Interviewer: The binder covers a patch of beta strands and adjoining loops on a polymer-forming cytoskeletal protein from Chloroflexota, reaching a short helix near the start of the chain.

The target sequence is: MFTSRKPDPWQRAATAQTVLAAQSSFNGTLRVEGSVRIEGACAGAVHATATIFVGSQAQVTATLQAQQVLIAGTVRANVQAQVVGLLSGAQVFGNITTREFSSEEDSSFQGELLLLE

The starting binder, a nanobody, is: EVQLVESGGGVVQPGGSLRLSCAASGFTIRIRDMYWYRQAAGIERELIAAINPVGDIGYVDSVKGRFTISRDNSENTMYLQMNSLRAEDTGLYYCARARDFPPDFLSPSESDLSWGQGTLVTVSS

How should we read the comparisons?

Designer: Every structure and every effect on binding comes from a computer model's assessment of the interface, with nothing measured. Each round is compared with the parent, the best design so far. Numbering is sequential along each chain, with no antibody scheme.

Interviewer: Suppose we introduce isoleucine 31 to valine in the binder's CDR1. Ile31 rests against the target's Leu70, Gly85, Leu87 and Glu104. What happens to binding?

Designer: Predicted binding decreases, so the parent stays. The variant has no reliable pose, but valine is one carbon smaller and probably fills this largely hydrophobic patch less well.

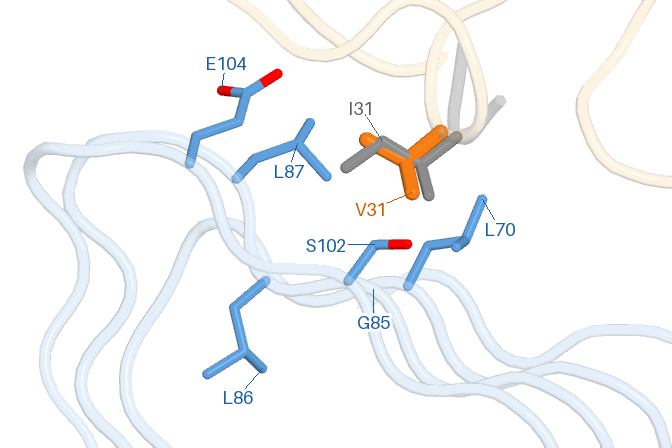
Isoleucine 31 to valine, with the old side chain gray, the new one orange, and target residues including Leu70, Gly85, Leu87 and Glu104 blue. In every panel, a dashed line is a polar contact in that particular model; the text follows the consensus of the predictions, so the two can differ.

Interviewer: The binder's Phe27 only grazes target Glu104. Does phenylalanine 27 to tryptophan cost us anything?

Designer: No cost; modelled binding holds. Tryptophan also just brushes Glu104, so the larger ring seems to add nothing. Phe27 stays.

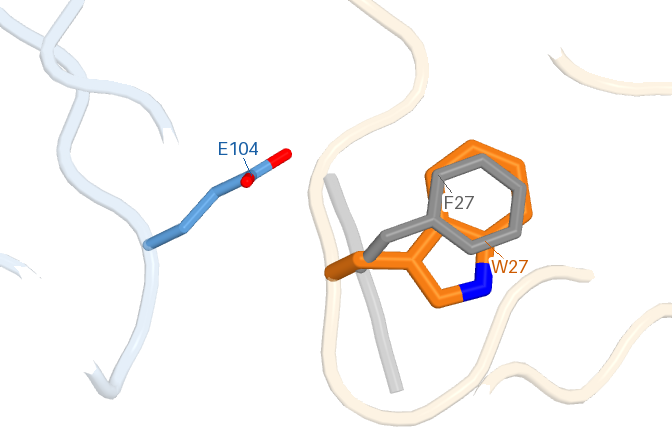
Phenylalanine 27 to tryptophan, beside target Glu104.

Interviewer: This round pairs arginine 30 to tyrosine with leucine 106 to methionine. Arg30 forms a salt bridge with target Glu100, and Leu106, in CDR3, leans on target Trp10. True or false: the variant binds less tightly than the parent.

Designer: True, it is predicted to bind far less tightly, and both mutations are dropped. No dependable pose emerges. Losing the salt bridge is a plausible cause, but the two effects can't be separated.

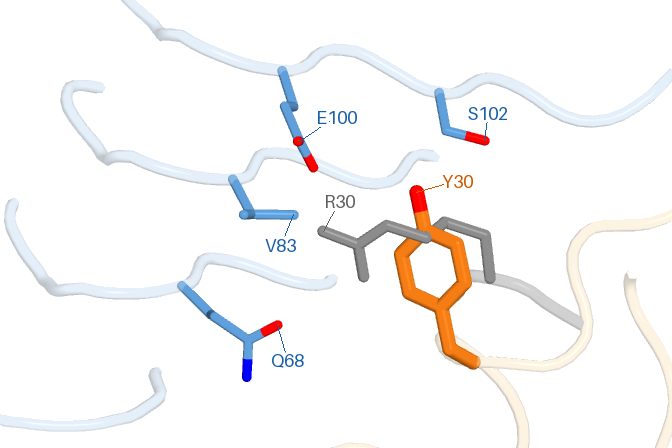
Arginine 30 to tyrosine, with target Gln68, Val83, Glu100 and Ser102.

Interviewer: Arg32, in CDR1, lies against the target's Leu87 and makes a salt bridge to its Glu104. Characterise the effect of arginine 32 to tyrosine.

Designer: Very unfavourable: computed binding suffers badly, and Arg32 stays. The variant can't be placed with confidence, though a neutral ring presumably can't replace the charge pairing.

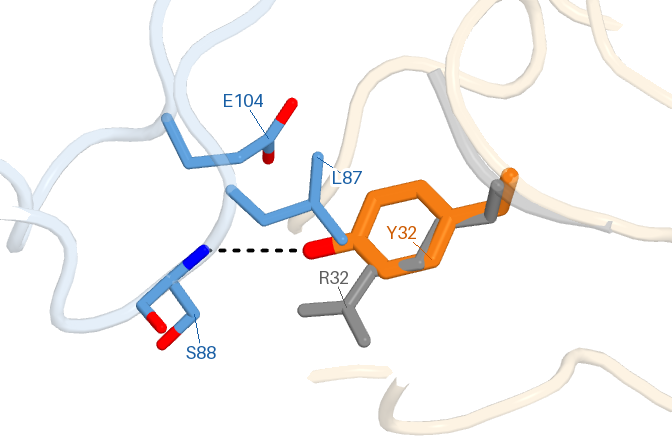
Arginine 32 to tyrosine, with target Leu87, Ser88 and Glu104.

Interviewer: The binder's Thr28 sits against that same Glu104 and makes a backbone hydrogen bond to it. If the parent acquires threonine 28 to valine, which way does binding move?

Designer: Upward, the model predicts, and Val28 joins the parent. The contacts are unchanged, so they don't explain the gain. Replacing a hydroxyl with a methyl may suit the local packing or the loop's shape.

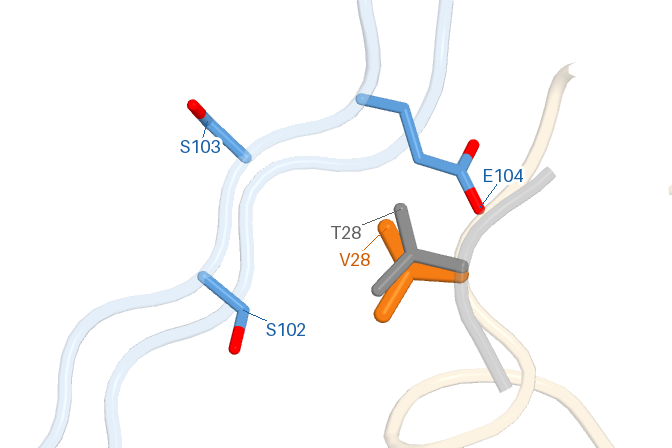
Threonine 28 to valine, with target Ser102, Ser103 and Glu104.

Interviewer: I only have budget for variants that improve binding. Ser107, in CDR3, has no lasting contact with the target. Does serine 107 to arginine qualify?

Designer: It doesn't; predicted binding is flat, and serine stays. Arginine forms a salt bridge with target Asp8, but that may barely repay the cost of shedding water and restraining a long side chain.

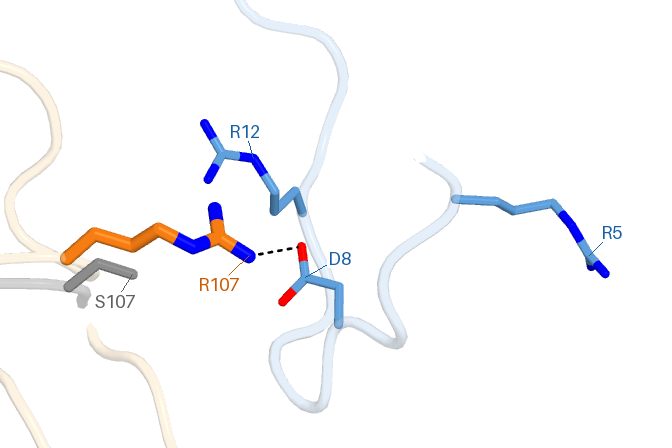
Serine 107 to arginine, with target Arg5, Asp8 and Arg12.

Interviewer: Suppose we make proline 102 to isoleucine and proline 103 to arginine together. In the parent, both CDR3 prolines just skim target Arg37. What happens?

Designer: Computed binding increases, and both are carried forward. Ile102 still only skims Arg37, while Arg103 forms a salt bridge with target Glu39. The binder's Phe101 loses its backbone hydrogen bond to Arg37 but gains contact with the target's Val54 and Gly55. Removing two rigid prolines may let the loop settle better, though neither mutation can take the credit alone.

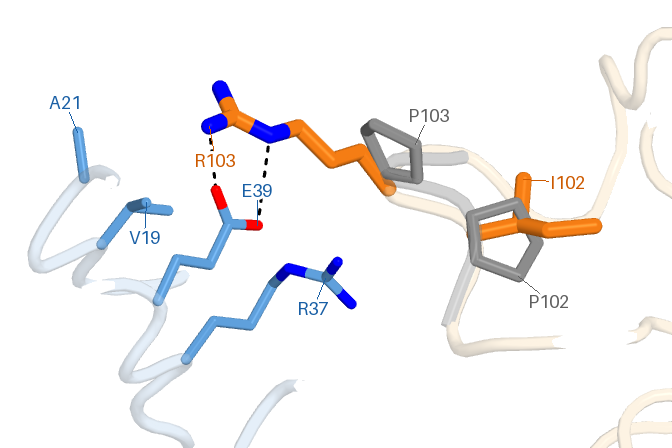
Proline 102 to isoleucine and proline 103 to arginine, with target Val19, Ala21, Arg37 and Glu39.

Interviewer: In this new parent, Ser107 still makes no consistent target contact. Does serine 107 to arginine cost anything here?

Designer: No, expected binding holds, and the parent is unchanged. The bridge to target Asp8 appears again, and the binder's Arg30 now meets target Val83, apparently without net benefit.

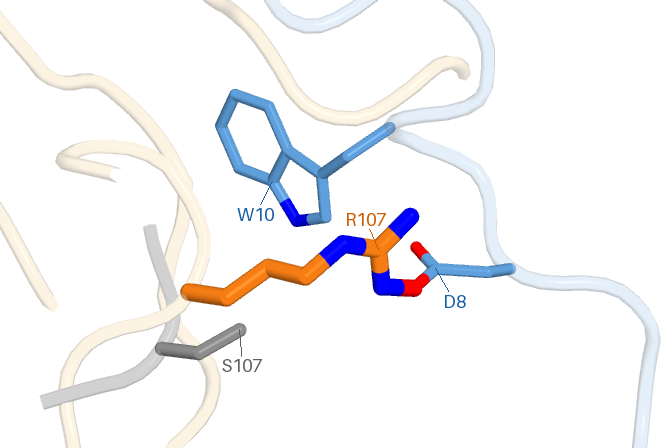
Serine 107 to arginine, with target Asp8 and Trp10.

Interviewer: The binder's Arg32 still touches target Leu87 and pairs with Glu104. True or false: arginine 32 to tyrosine weakens binding in this parent.

Designer: True, and by a wide predicted margin, again without a trustworthy pose. The altered CDR3 doesn't seem to compensate for losing this arginine, which stays.

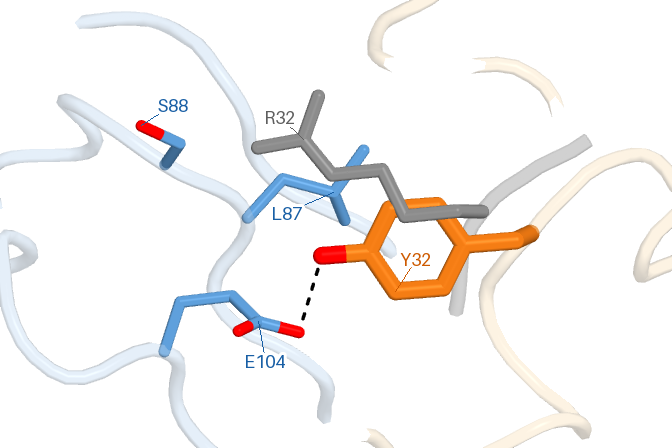
Arginine 32 to tyrosine, beside target Leu87, Ser88 and Glu104.

Interviewer: Characterise aspartate 56 to phenylalanine combined with arginine 103 to aspartate. Asp56, in CDR2, hardly reaches target Ala14, and Arg103 pairs with target Glu39.

Designer: Unfavourable: modelled binding suffers, and neither is kept. Phe56 settles against the target's Trp10 and Ala14, while target Arg37 gains a salt bridge from Asp103 and contact with Phe101. However, binder Val54 leaves target Thr51, binder Leu106 leaves Trp10, and binder Asp100 loses its hydrogen bond to target Ser56. The losses may outweigh the gains, and either mutation could be responsible.

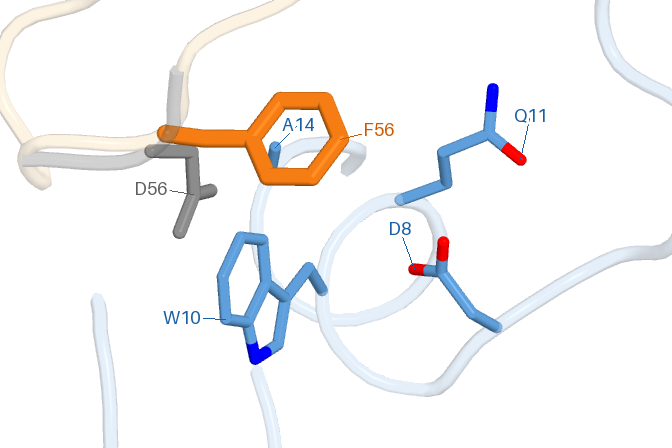
Aspartate 56 to phenylalanine, with target Asp8, Trp10, Gln11 and Ala14.

Interviewer: Tyr59, in CDR2, has no stable partner on the target. With tyrosine 59 to isoleucine, where would binding move?

Designer: Probably nowhere; the prediction stays flat, and Tyr59 remains. Isoleucine brushes target Trp10 while binder Val54 loses touch with target Thr51, changes that seem minor or offsetting.

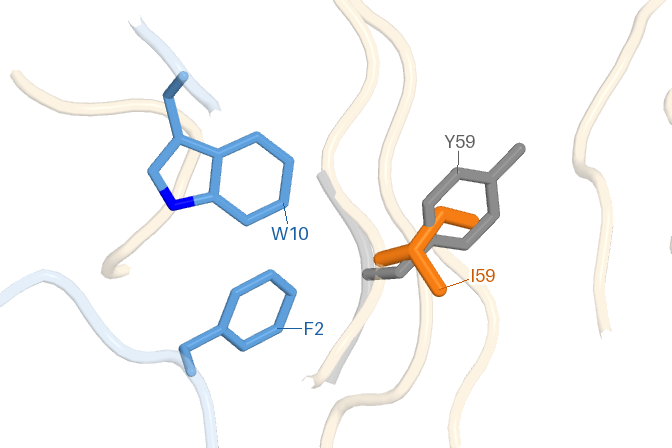
Tyrosine 59 to isoleucine, with target Phe2 and Trp10.

Interviewer: The binder's Arg103 has its salt bridge to target Glu39. If I'm paying only for improvements, does arginine 103 to tryptophan qualify?

Designer: It doesn't; computed binding is level, so arginine stays. The pose shifts, tryptophan lies against the target's Val19 and Arg37, and binder Val54 parts from target Thr51. Packing may substitute for the salt bridge, which suggests a positive charge isn't essential here.

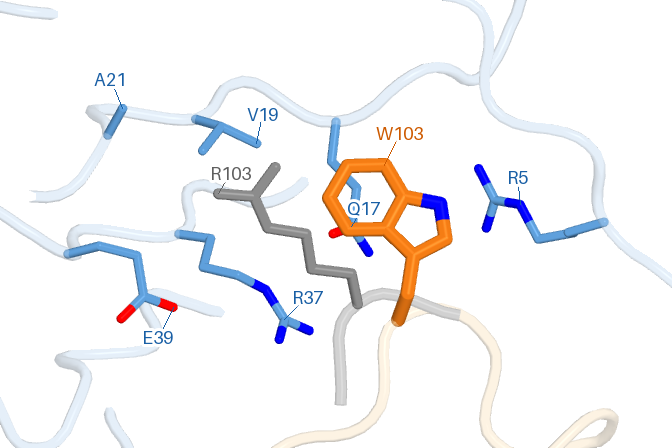
Arginine 103 to tryptophan, with target residues including Val19, Arg37 and Glu39.

Interviewer: Say we introduce leucine 106 to phenylalanine, where the binder's leucine rests on target Trp10. What happens to binding?

Designer: It is predicted to stay put, and Leu106 remains. Phenylalanine reaches both Trp10 and Gln11 on the target, so extra contact in this region seems to count for little.

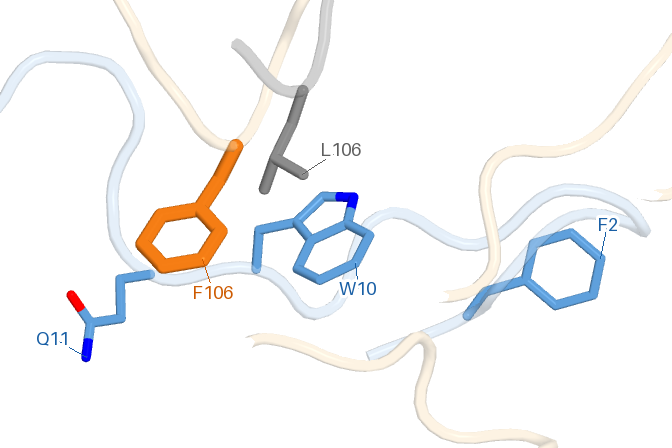
Leucine 106 to phenylalanine, with target Phe2, Trp10 and Gln11.

Interviewer: Does arginine 32 to asparagine cost us anything? This is the binder arginine that contacts target Leu87 and bridges to Glu104.

Designer: Yes, much of the predicted binding is lost, and Arg32 stays. Asparagine hydrogen-bonds to Glu104 but no longer reaches Leu87, and the binder's Arg97 picks up a salt bridge to Glu104. Taken with the tyrosine results, this suggests position 32 needs both arginine's reach and its charge.

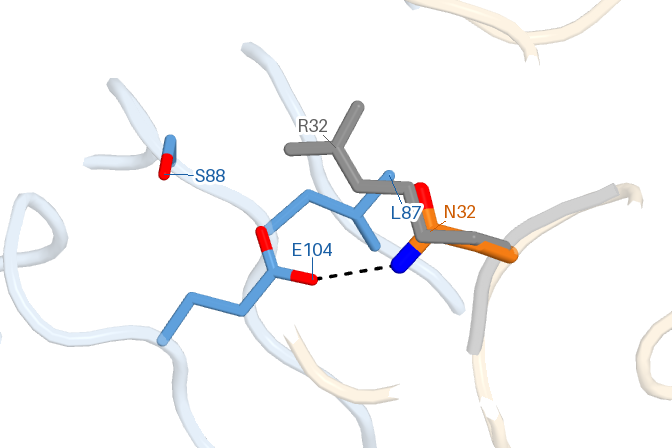
Arginine 32 to asparagine, with target Leu87, Ser88 and Glu104.

Interviewer: The binder's Val28 touches target Glu104 and makes a backbone hydrogen bond to it. True or false: the valine 28 to threonine variant binds less tightly than the parent.

Designer: True, in the model, so valine stays. Threonine makes the same contacts, leaving the cause unclear, but the preference for valine now appears with two different CDR3 sequences.

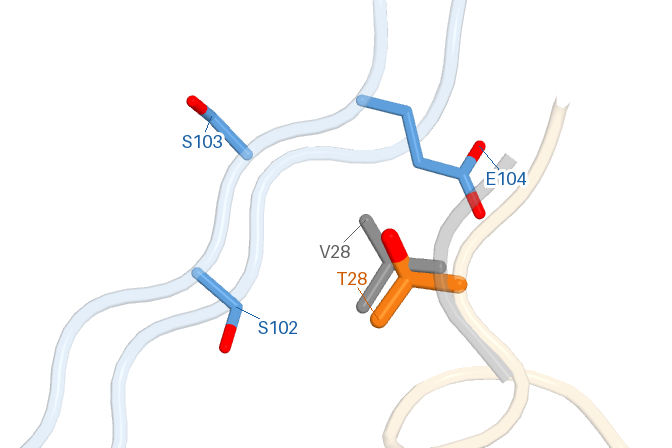
Valine 28 to threonine, with target Ser102, Ser103 and Glu104.

Interviewer: The binder's Val54, in CDR2, sits against target Thr51. How would you characterise valine 54 to glutamate?

Designer: Favourable: predicted binding improves, and Glu54 enters the parent. It keeps the contact with Thr51 and adds hydrogen bonds to the target's Ser35 and Thr51. The pose shifts, and binder Leu106 comes away from target Trp10. A carboxylate can accept hydrogen bonds from hydroxyl groups as valine cannot, which probably explains the gain.

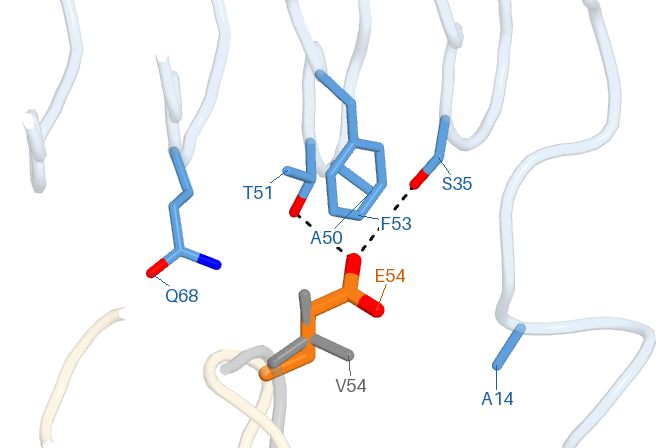
Valine 54 to glutamate, with target residues including Ser35, Thr51, Phe53 and Gln68.

Interviewer: The binder's Ile102 now makes a backbone hydrogen bond to target Arg37. If the parent acquires isoleucine 102 to aspartate, which direction does binding take?

Designer: Downward, by the prediction, so Ile102 stays. Aspartate only grazes Arg37 despite their opposite charges. Binder Phe101 loses contact with target Gly55, although binder Leu106 regains target Trp10. The way the loop sits may matter more here than charge.

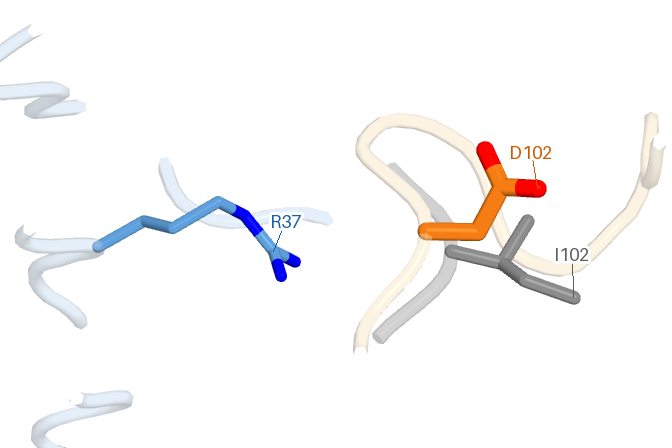
Isoleucine 102 to aspartate, beside target Arg37.

Interviewer: Asp104, in the binder's CDR3, makes only glancing contact with target Arg12. Does aspartate 104 to leucine qualify for a budget limited to improvements?

Designer: It doesn't; expected binding is flat, and aspartate stays. The pose shifts and leucine finds no steady partner, suggesting this side chain contributes little.

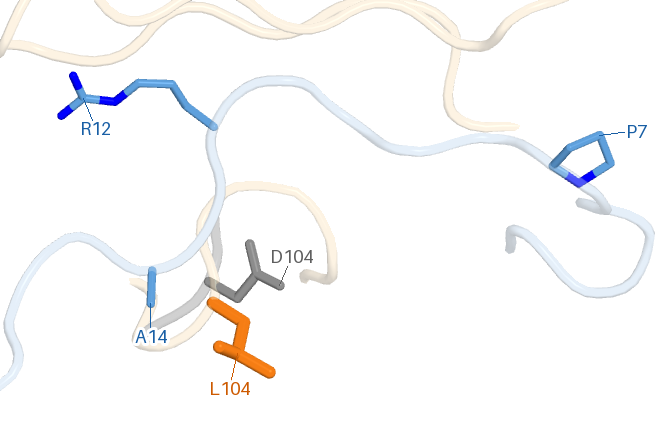
Aspartate 104 to leucine, with target Pro7, Arg12 and Ala14.

Interviewer: Which design comes out best overall?

Designer: The one carrying threonine 28 to valine, valine 54 to glutamate, proline 102 to isoleucine and proline 103 to arginine. It is predicted to bind far better than the starting design, and its interface is modelled with confidence.

Its sequence is: EVQLVESGGGVVQPGGSLRLSCAASGFVIRIRDMYWYRQAAGIERELIAAINPEGDIGYVDSVKGRFTISRDNSENTMYLQMNSLRAEDTGLYYCARARDFIRDFLSPSESDLSWGQGTLVTVSS

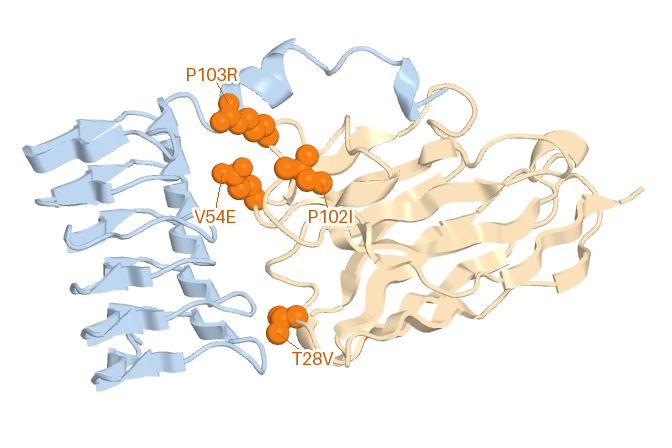
The whole final complex, with the target pale blue, the binder pale orange, and side chains that differ from the start as orange spheres.

Interviewer: So what does this target want from a binder?

Designer: The predictions favour hydrophobic cover over the target's Leu70 and Leu87, with polar partners around it. The binder's Ile31 and Phe101 touch both leucines, and its Pro53 adds contact with Leu70. Phe101 also spreads across the target's Phe53, Val54, Gly55 and Ala72, though the case for Phe101 and Pro53 rests on contacts alone.

Around that patch, the model favours arginine at binder position 32 for target Glu104, valine over threonine at 28, and glutamate at 54 for the target's Ser35 and Thr51. Binder Arg30, which meets target Glu100 and Gln68, looks worth keeping, although it changes only alongside another mutation.

In CDR3, Ile102 and Arg103 together are favoured over two prolines. Tryptophan does about as well at 103, and in the final pose Arg103 lies near the like-charged target Arg37 without its bridge to Glu39, so its charge is a doubtful asset.

The predictions argue against shortening Ile31 to valine, replacing Arg32 with tyrosine or asparagine, putting aspartate at 102, or combining Phe56 with Asp103 or Tyr30 with Met106. Extra contacts with the target's Asp8, Trp10 and Gln11 bring no computed gain, so the strands and their adjoining loops appear to carry the interface.